Researcher: A tyrosine on a strand of the target, the NlpC/P60 domain-containing protein from Leuconostoc, lies against the sheet of a 93-residue minibinder.

The target is: MIDNWLDIALAQLGKKYRSSGAFVAFVMNASQKQPVNQTGDWSSEIIDLTHEVYQISPVPESSPGDLLFWGIAQQPYSVGIYVGGAHYIAVNEKDATVQVQTLTHNWYPTFSGSTS

The starting binder is: GEIHFHVVVRVREKNGKLKAQIIIDRIEEDEYGYYHFMLLKVFKAKSKEEVKKIAKKVKEIVKEIKEEGYEVNLRQNIDVENPDEFYAIFADV

Here is the predicted structure of the unmutated complex.
């Protein structure tokens, strides 16, 4: 039984997803006892994920396993999974593959959300 | 504080219908290293022609931003059957 969703996220490295929201939704569904609904409309997929977190925090207060969101909560446009050490897992937009990326000032998340 | 911009292009096609969203976000890093965000523009489109019109407006906005000395980071999530045409529309941003 898979209990650590970071391990599930890392297992997706190199795989393709249509969007960052689709990747994170997959990891949440695979790691939980009940599924997160993915209705297929990109306009709501990331907003729906903001409703699945327990606590929203500034990015510097993030812990491994937290979700990182780009864009204010009313208009989020990207999402990733923080893994610590200023690194996160997200879909690379150029080739749609899941990759480990580094937090940078020129593409910095707006807020984080705890998953536990 | 250091200021930069995100320009985000999201395009998806479902059931032969296109939906697009182009977002311009302004980010300022303060003297303590915290980031402050301001959503400047959200454009929505339902056709490739509308996307092209928006792209012209976005290019004008980006030109003004760059003339003021600020960095612009373009990110694109294009989930349609023929994505290259949309990538080309924003190639100069």

What surrounds that tyrosine?

Modeller: Target Tyr77 shares the site with Trp42, Gln75, Glu93 and a loop from His105 to Pro109. Four binder strands cover this surface. All structures and binding effects here are computed predictions, not measurements.

Researcher: What does His4Arg + His6Arg do to the binder?

Modeller: The modelled interaction gets much weaker. These first-strand histidines hydrogen-bond to the target's His105 backbone and Tyr77, respectively. Arginines may be too long for those spaces, but the variant cannot be placed reliably, so its contacts are unknown.

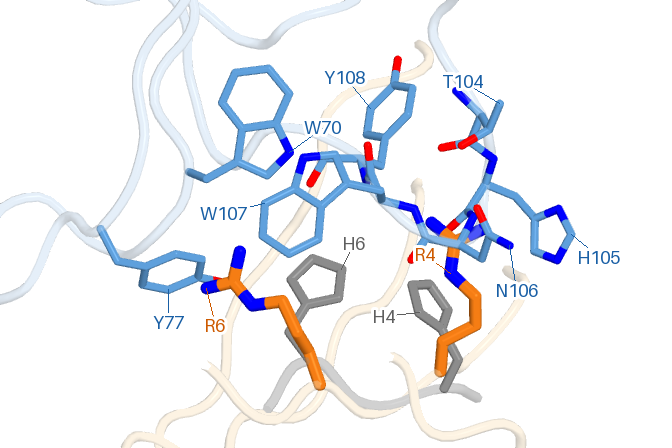
His4Arg + His6Arg is overlaid on the earlier pose, with old side chains gray, new ones orange, and target residues, including Tyr77 and His105, blue. Throughout, dashed lines are the polar contacts of just the one model drawn; a bond that most other predictions lack is treated as absent in the text.

Researcher: And Arg75Tyr?

Modeller: It greatly weakens the modelled interaction. On the fourth strand, binder Arg75 rests against target Glu93 and Trp107; with tyrosine, no dependable arrangement emerges. A flexible, positive side chain probably suits that acidic and aromatic pair.

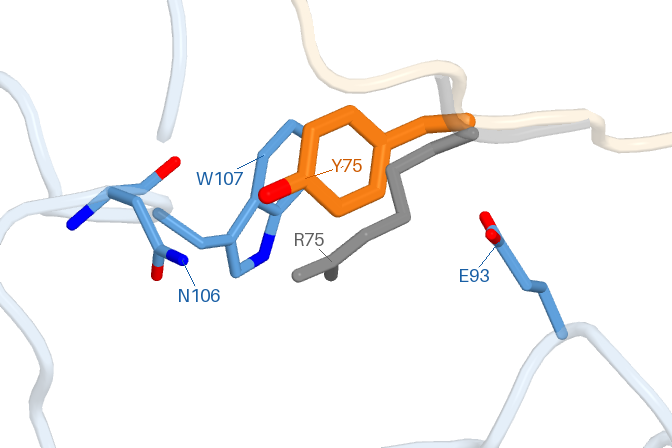
Arg75Tyr is overlaid on the earlier pose beside target Glu93 and Trp107.

Researcher: What about Ile23Val + Asp25Leu?

Modeller: Predicted binding is far weaker, and the binder's placement becomes uncertain. Both original second-strand residues touch target Tyr77. Leucine cannot make aspartate's hydrogen bond to it, and valine offers less surface than isoleucine, so either edit could be responsible.

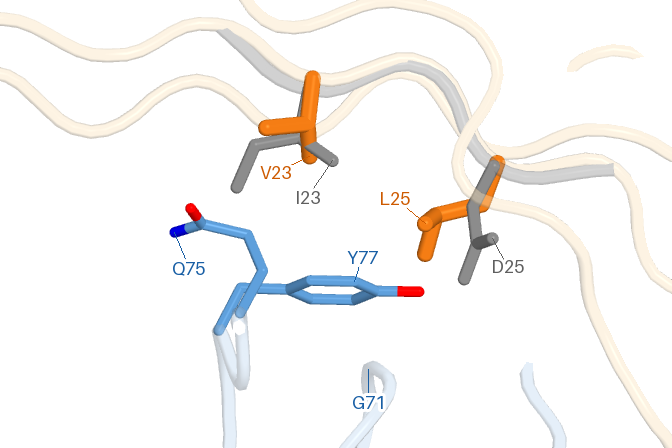
Ile23Val + Asp25Leu is superimposed on the earlier pose near target Gln75 and Tyr77.

Researcher: How does Tyr35Val + Asn73Lys fare?

Modeller: The modelled interaction weakens sharply, leaving no trustworthy pose. Binder Tyr35 originally lies against target Tyr108, while binder Asn73 hydrogen-bonds to the target's Asn106 backbone. Losing the ring, the short amide or both may explain it.

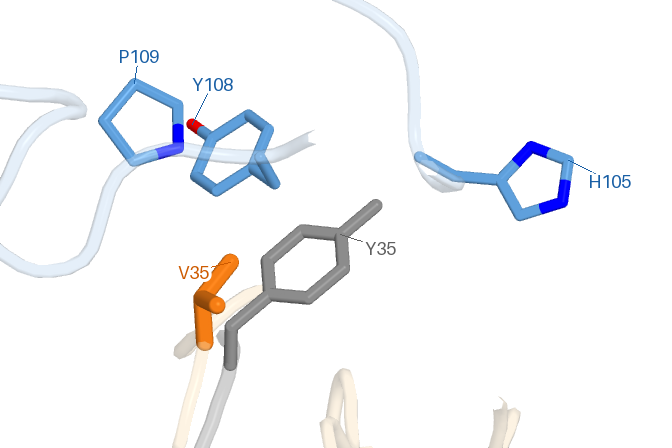
Tyr35Val is overlaid on the earlier pose near target Tyr108.

Researcher: And Tyr35Trp + Arg75Asp?

Modeller: Again the computed interaction is much weaker, with no reliable placement. Aspartate would bring a negative charge near target Glu93, and tryptophan might crowd target Tyr108. Their effects cannot be separated here.

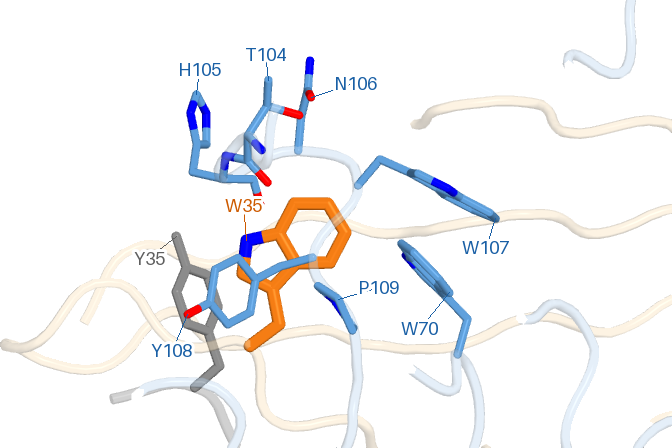
Tyr35Trp is superimposed on the earlier pose beside target His105 and Tyr108.

Researcher: What happens with His6Thr?

Modeller: The modelled interaction holds about steady. Threonine still touches target Trp107 but loses the hydrogen bond to Tyr77, suggesting that bond is dispensable. Binder Val8 also leaves Trp107, while binder Tyr35 gains a hydrogen bond to target His105. The starting sequence remains the working design.

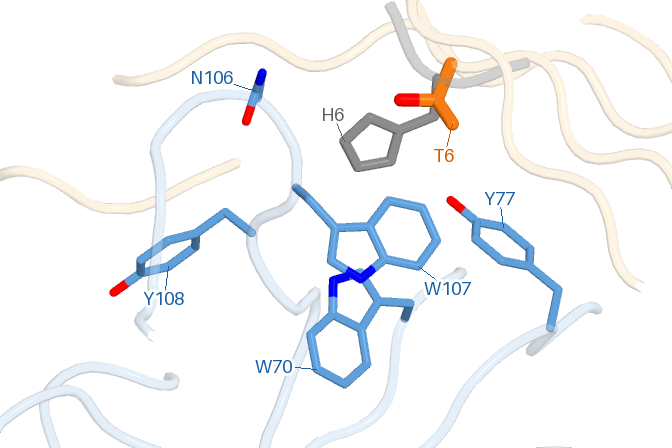
His6Thr is shown with target Tyr77 and Trp107.

Researcher: What about the binder's Asn77Glu?

Modeller: The modelled interaction gets stronger, and this becomes the working design. Asparagine hydrogen-bonds to the target's Arg18 backbone; glutamate instead touches Ser19 and bonds to the Ser20 backbone, perhaps thanks to its longer reach. Binder Tyr35 gains the bond to target His105, while binder Gln76 loses its backbone bond to target Glu93.

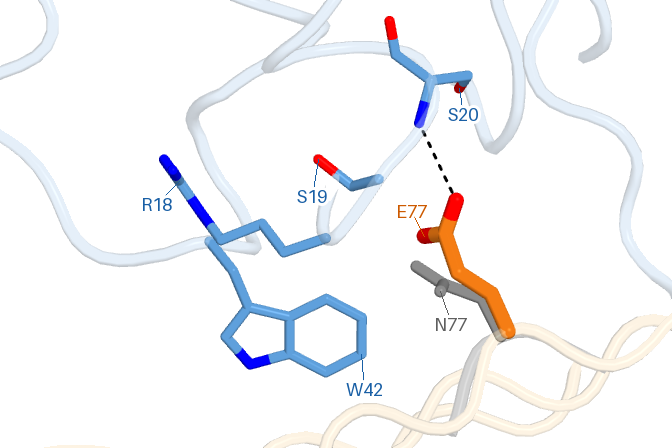
Asn77Glu appears beside target Arg18, Ser19 and Ser20.

Researcher: And Arg10Gln + Met38Gln?

Modeller: Together they strengthen the modelled interaction, and both carry forward. Binder Gln10 stays against target Trp42 but hydrogen-bonds to the backbone of Tyr77 instead of Trp42. Binder Gln21 gains a bond to target Ser43, and binder Tyr34 meets target Pro58 and Pro60. These gains may outweigh losing the binder's Lys19 salt bridge and Glu77 serine contacts. Position 38 has no lasting target contact either way, but its contribution cannot be excluded.

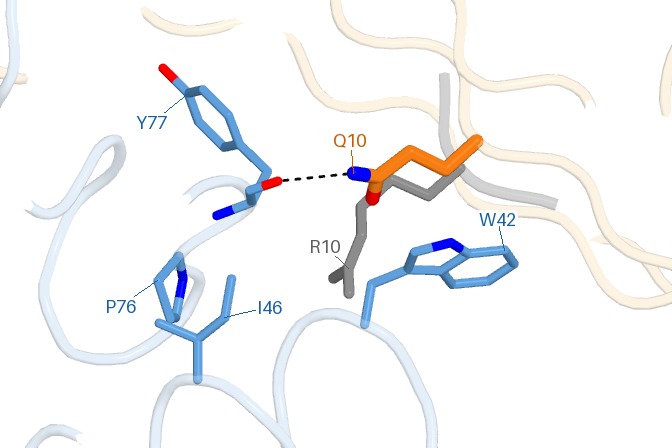
Arg10Gln is shown with target Trp42 and Tyr77.

Researcher: What does Ala20Phe do?

Modeller: Predicted binding is essentially unchanged, so alanine stays. Either residue on this second-strand position only grazes target Trp42, and the ring adds no useful contact.

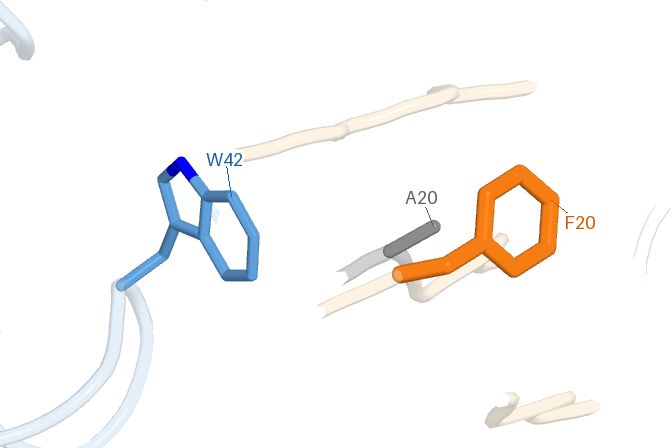
Ala20Phe appears near target Trp42.

Researcher: How about Tyr87Arg?

Modeller: That weakens the modelled interaction and is dropped. From the binder's second helix, tyrosine just brushes target Lys94, and arginine brushes Glu93 and Lys94. Binder Phe37 loses contact with target Gly71, but these changes do not clearly explain the result.

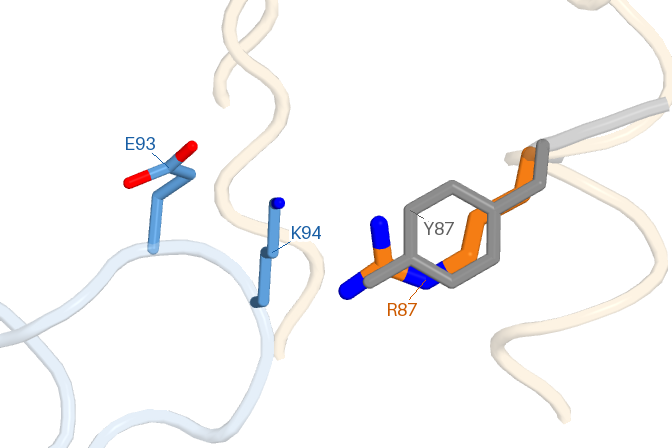
Tyr87Arg is drawn with target Glu93 and Lys94.

Researcher: And Phe37Ala + Glu60Lys?

Modeller: A stronger modelled interaction results, and both edits join the working design. On the third strand, alanine keeps phenylalanine's contacts with target Gly71 and Thr110 but gives up Pro109. Binder position 60, in the first helix, makes no consistent target contact before or after. Reduced crowding or altered charge could help; the contacts do not settle it.

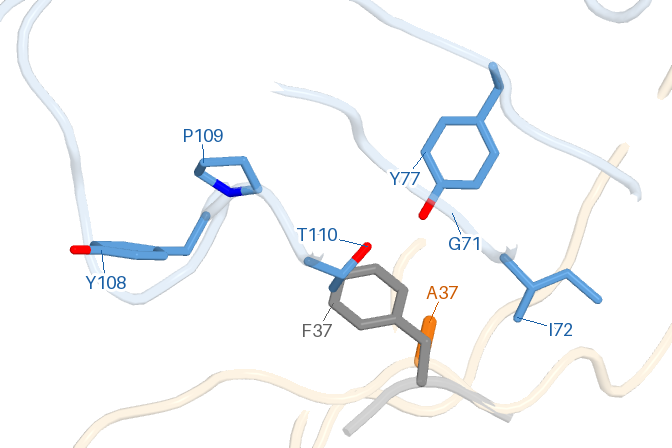
Phe37Ala is shown beside target Gly71, Pro109 and Thr110.

Researcher: What comes of Ile23Thr + Asp25Glu?

Modeller: The computed interaction becomes far weaker. Binder Glu25 keeps the hydrogen bond to target Tyr77 and adds contact with Gly71, while binder Thr23 loses target Gln75. Both variants that shrink Ile23 fare badly, suggesting its bulk matters, though both also change Asp25.

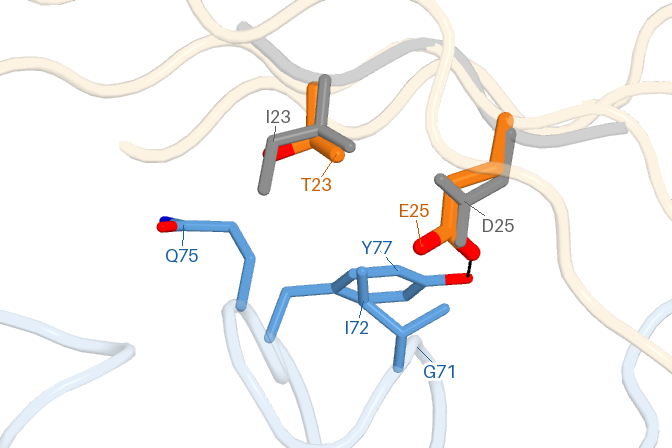
Ile23Thr + Asp25Glu appears with target Gly71, Gln75 and Tyr77.

Researcher: And Leu39Lys?

Modeller: This edit makes the modelled interaction much weaker. The third-strand leucine covers target Ile72 and Gln75, whereas lysine keeps only Ile72. Binder Gln21 also loses its bond to target Ser43, and gains around target Arg18 to Ser20 do not compensate. The patch probably prefers a branched, nonpolar partner.

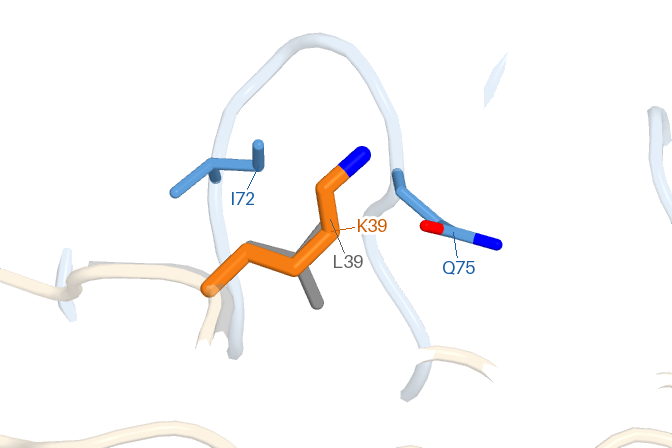
Leu39Lys is drawn beside target Ile72 and Gln75.

Researcher: What about His6Phe + Gln76Lys?

Modeller: Predicted binding weakens. Phenylalanine touches target Asn106 and Trp107 but cannot make histidine's hydrogen bonds to Tyr77 and the Asn106 backbone. Binder Asn73 loses its bond to that backbone too. Binder position 76 only skims target Glu93 either way, so the lost bonds are a plausible, unproven cause.

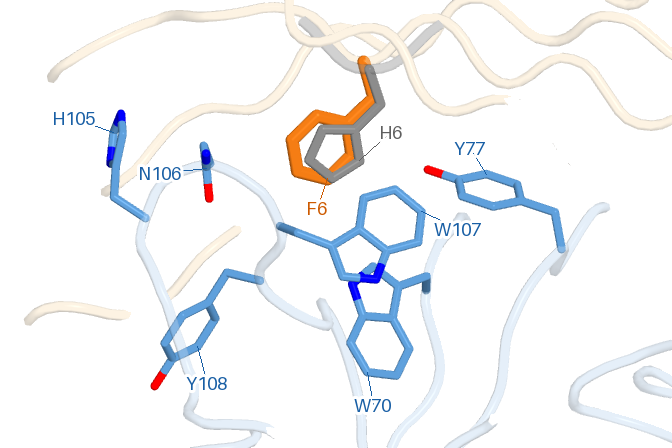
His6Phe is shown with target Tyr77, Asn106 and Trp107.

Researcher: How does Gln10Ile + Tyr35Phe compare?

Modeller: The modelled interaction is weaker than the working design's. Isoleucine still meets target Trp42, and phenylalanine still meets His105 and Tyr108, but the hydrogen bonds to the target's Tyr77 backbone and His105 disappear, as do those to Gly40 and Ser43 elsewhere. Polar groups seem useful at one or both positions.

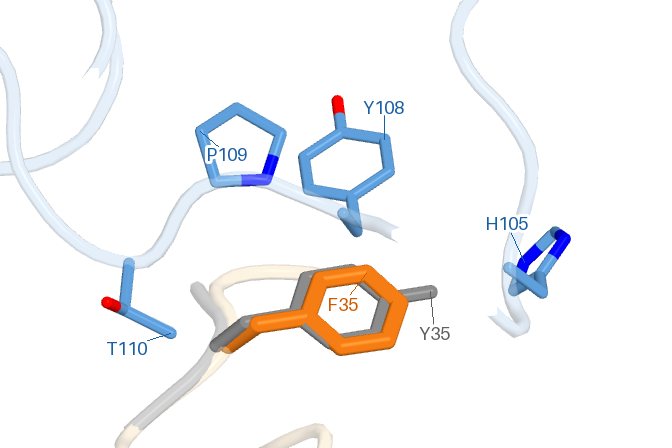
Tyr35Phe appears beside target His105 and Tyr108.

Researcher: And His36Thr?

Modeller: The modelled interaction stays about level, and the edit is not kept. Both side chains on the third strand scarcely reach target Thr110, which fits a peripheral role.

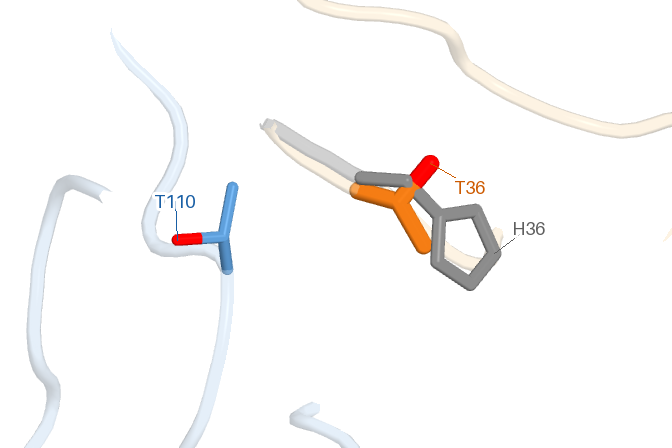
His36Thr is drawn near target Thr110.

Researcher: Which design is best overall?

Modeller: The one carrying Arg10Gln + Phe37Ala + Met38Gln + Glu60Lys + Asn77Glu. Its modelled interaction is far stronger than the starting binder's, and its interface is confidently predicted.

Its sequence is: GEIHFHVVVQVREKNGKLKAQIIIDRIEEDEYGYYHAQLLKVFKAKSKEEVKKIAKKVKKIVKEIKEEGYEVNLRQEIDVENPDEFYAIFADV

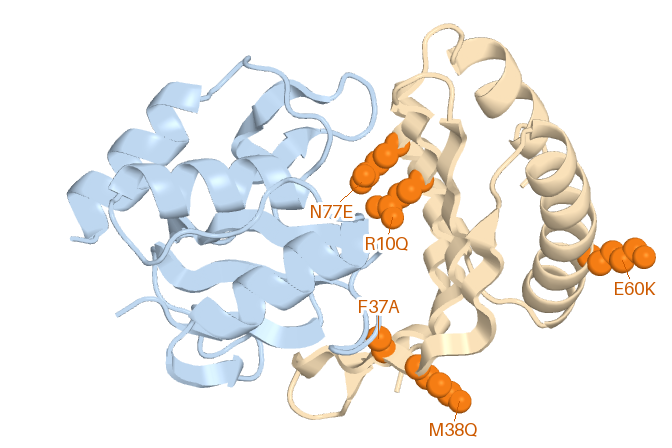
The whole complex shows the target in pale blue and the binder in pale orange, with side chains changed from the start as orange spheres.

Researcher: What does this target want from a binder?

Modeller: The predictions favor a sheet that combines close packing with well-placed hydrogen bonds. Around target Ile72, Gln75 and Tyr77, they favor nonpolar binder Leu39 and Ile23 alongside a short acceptor, Asp25. The target's His105 loop suits side chains that can hydrogen-bond: binder His4, Tyr35, Asn73, and histidine or threonine at 6. Binder Arg75 lies against target Trp107 and forms a salt bridge with Glu93.

Glutamate is preferred over asparagine at binder position 77, although its partners shift and it ends up against target Glu93. Binder Gln10 beside target Trp42 and a small residue at binder position 37 are also favored, with support only from paired edits.

The predictions argue against replacing binder Arg75, or introducing lysine at 39 or arginine at 87. Paired edits also caution against arginines at 4 and 6, shrinking Ile23 while altering Asp25, and stripping hydrogen-bonding groups from positions 6, 10 and 35 just because the target's surface is aromatic.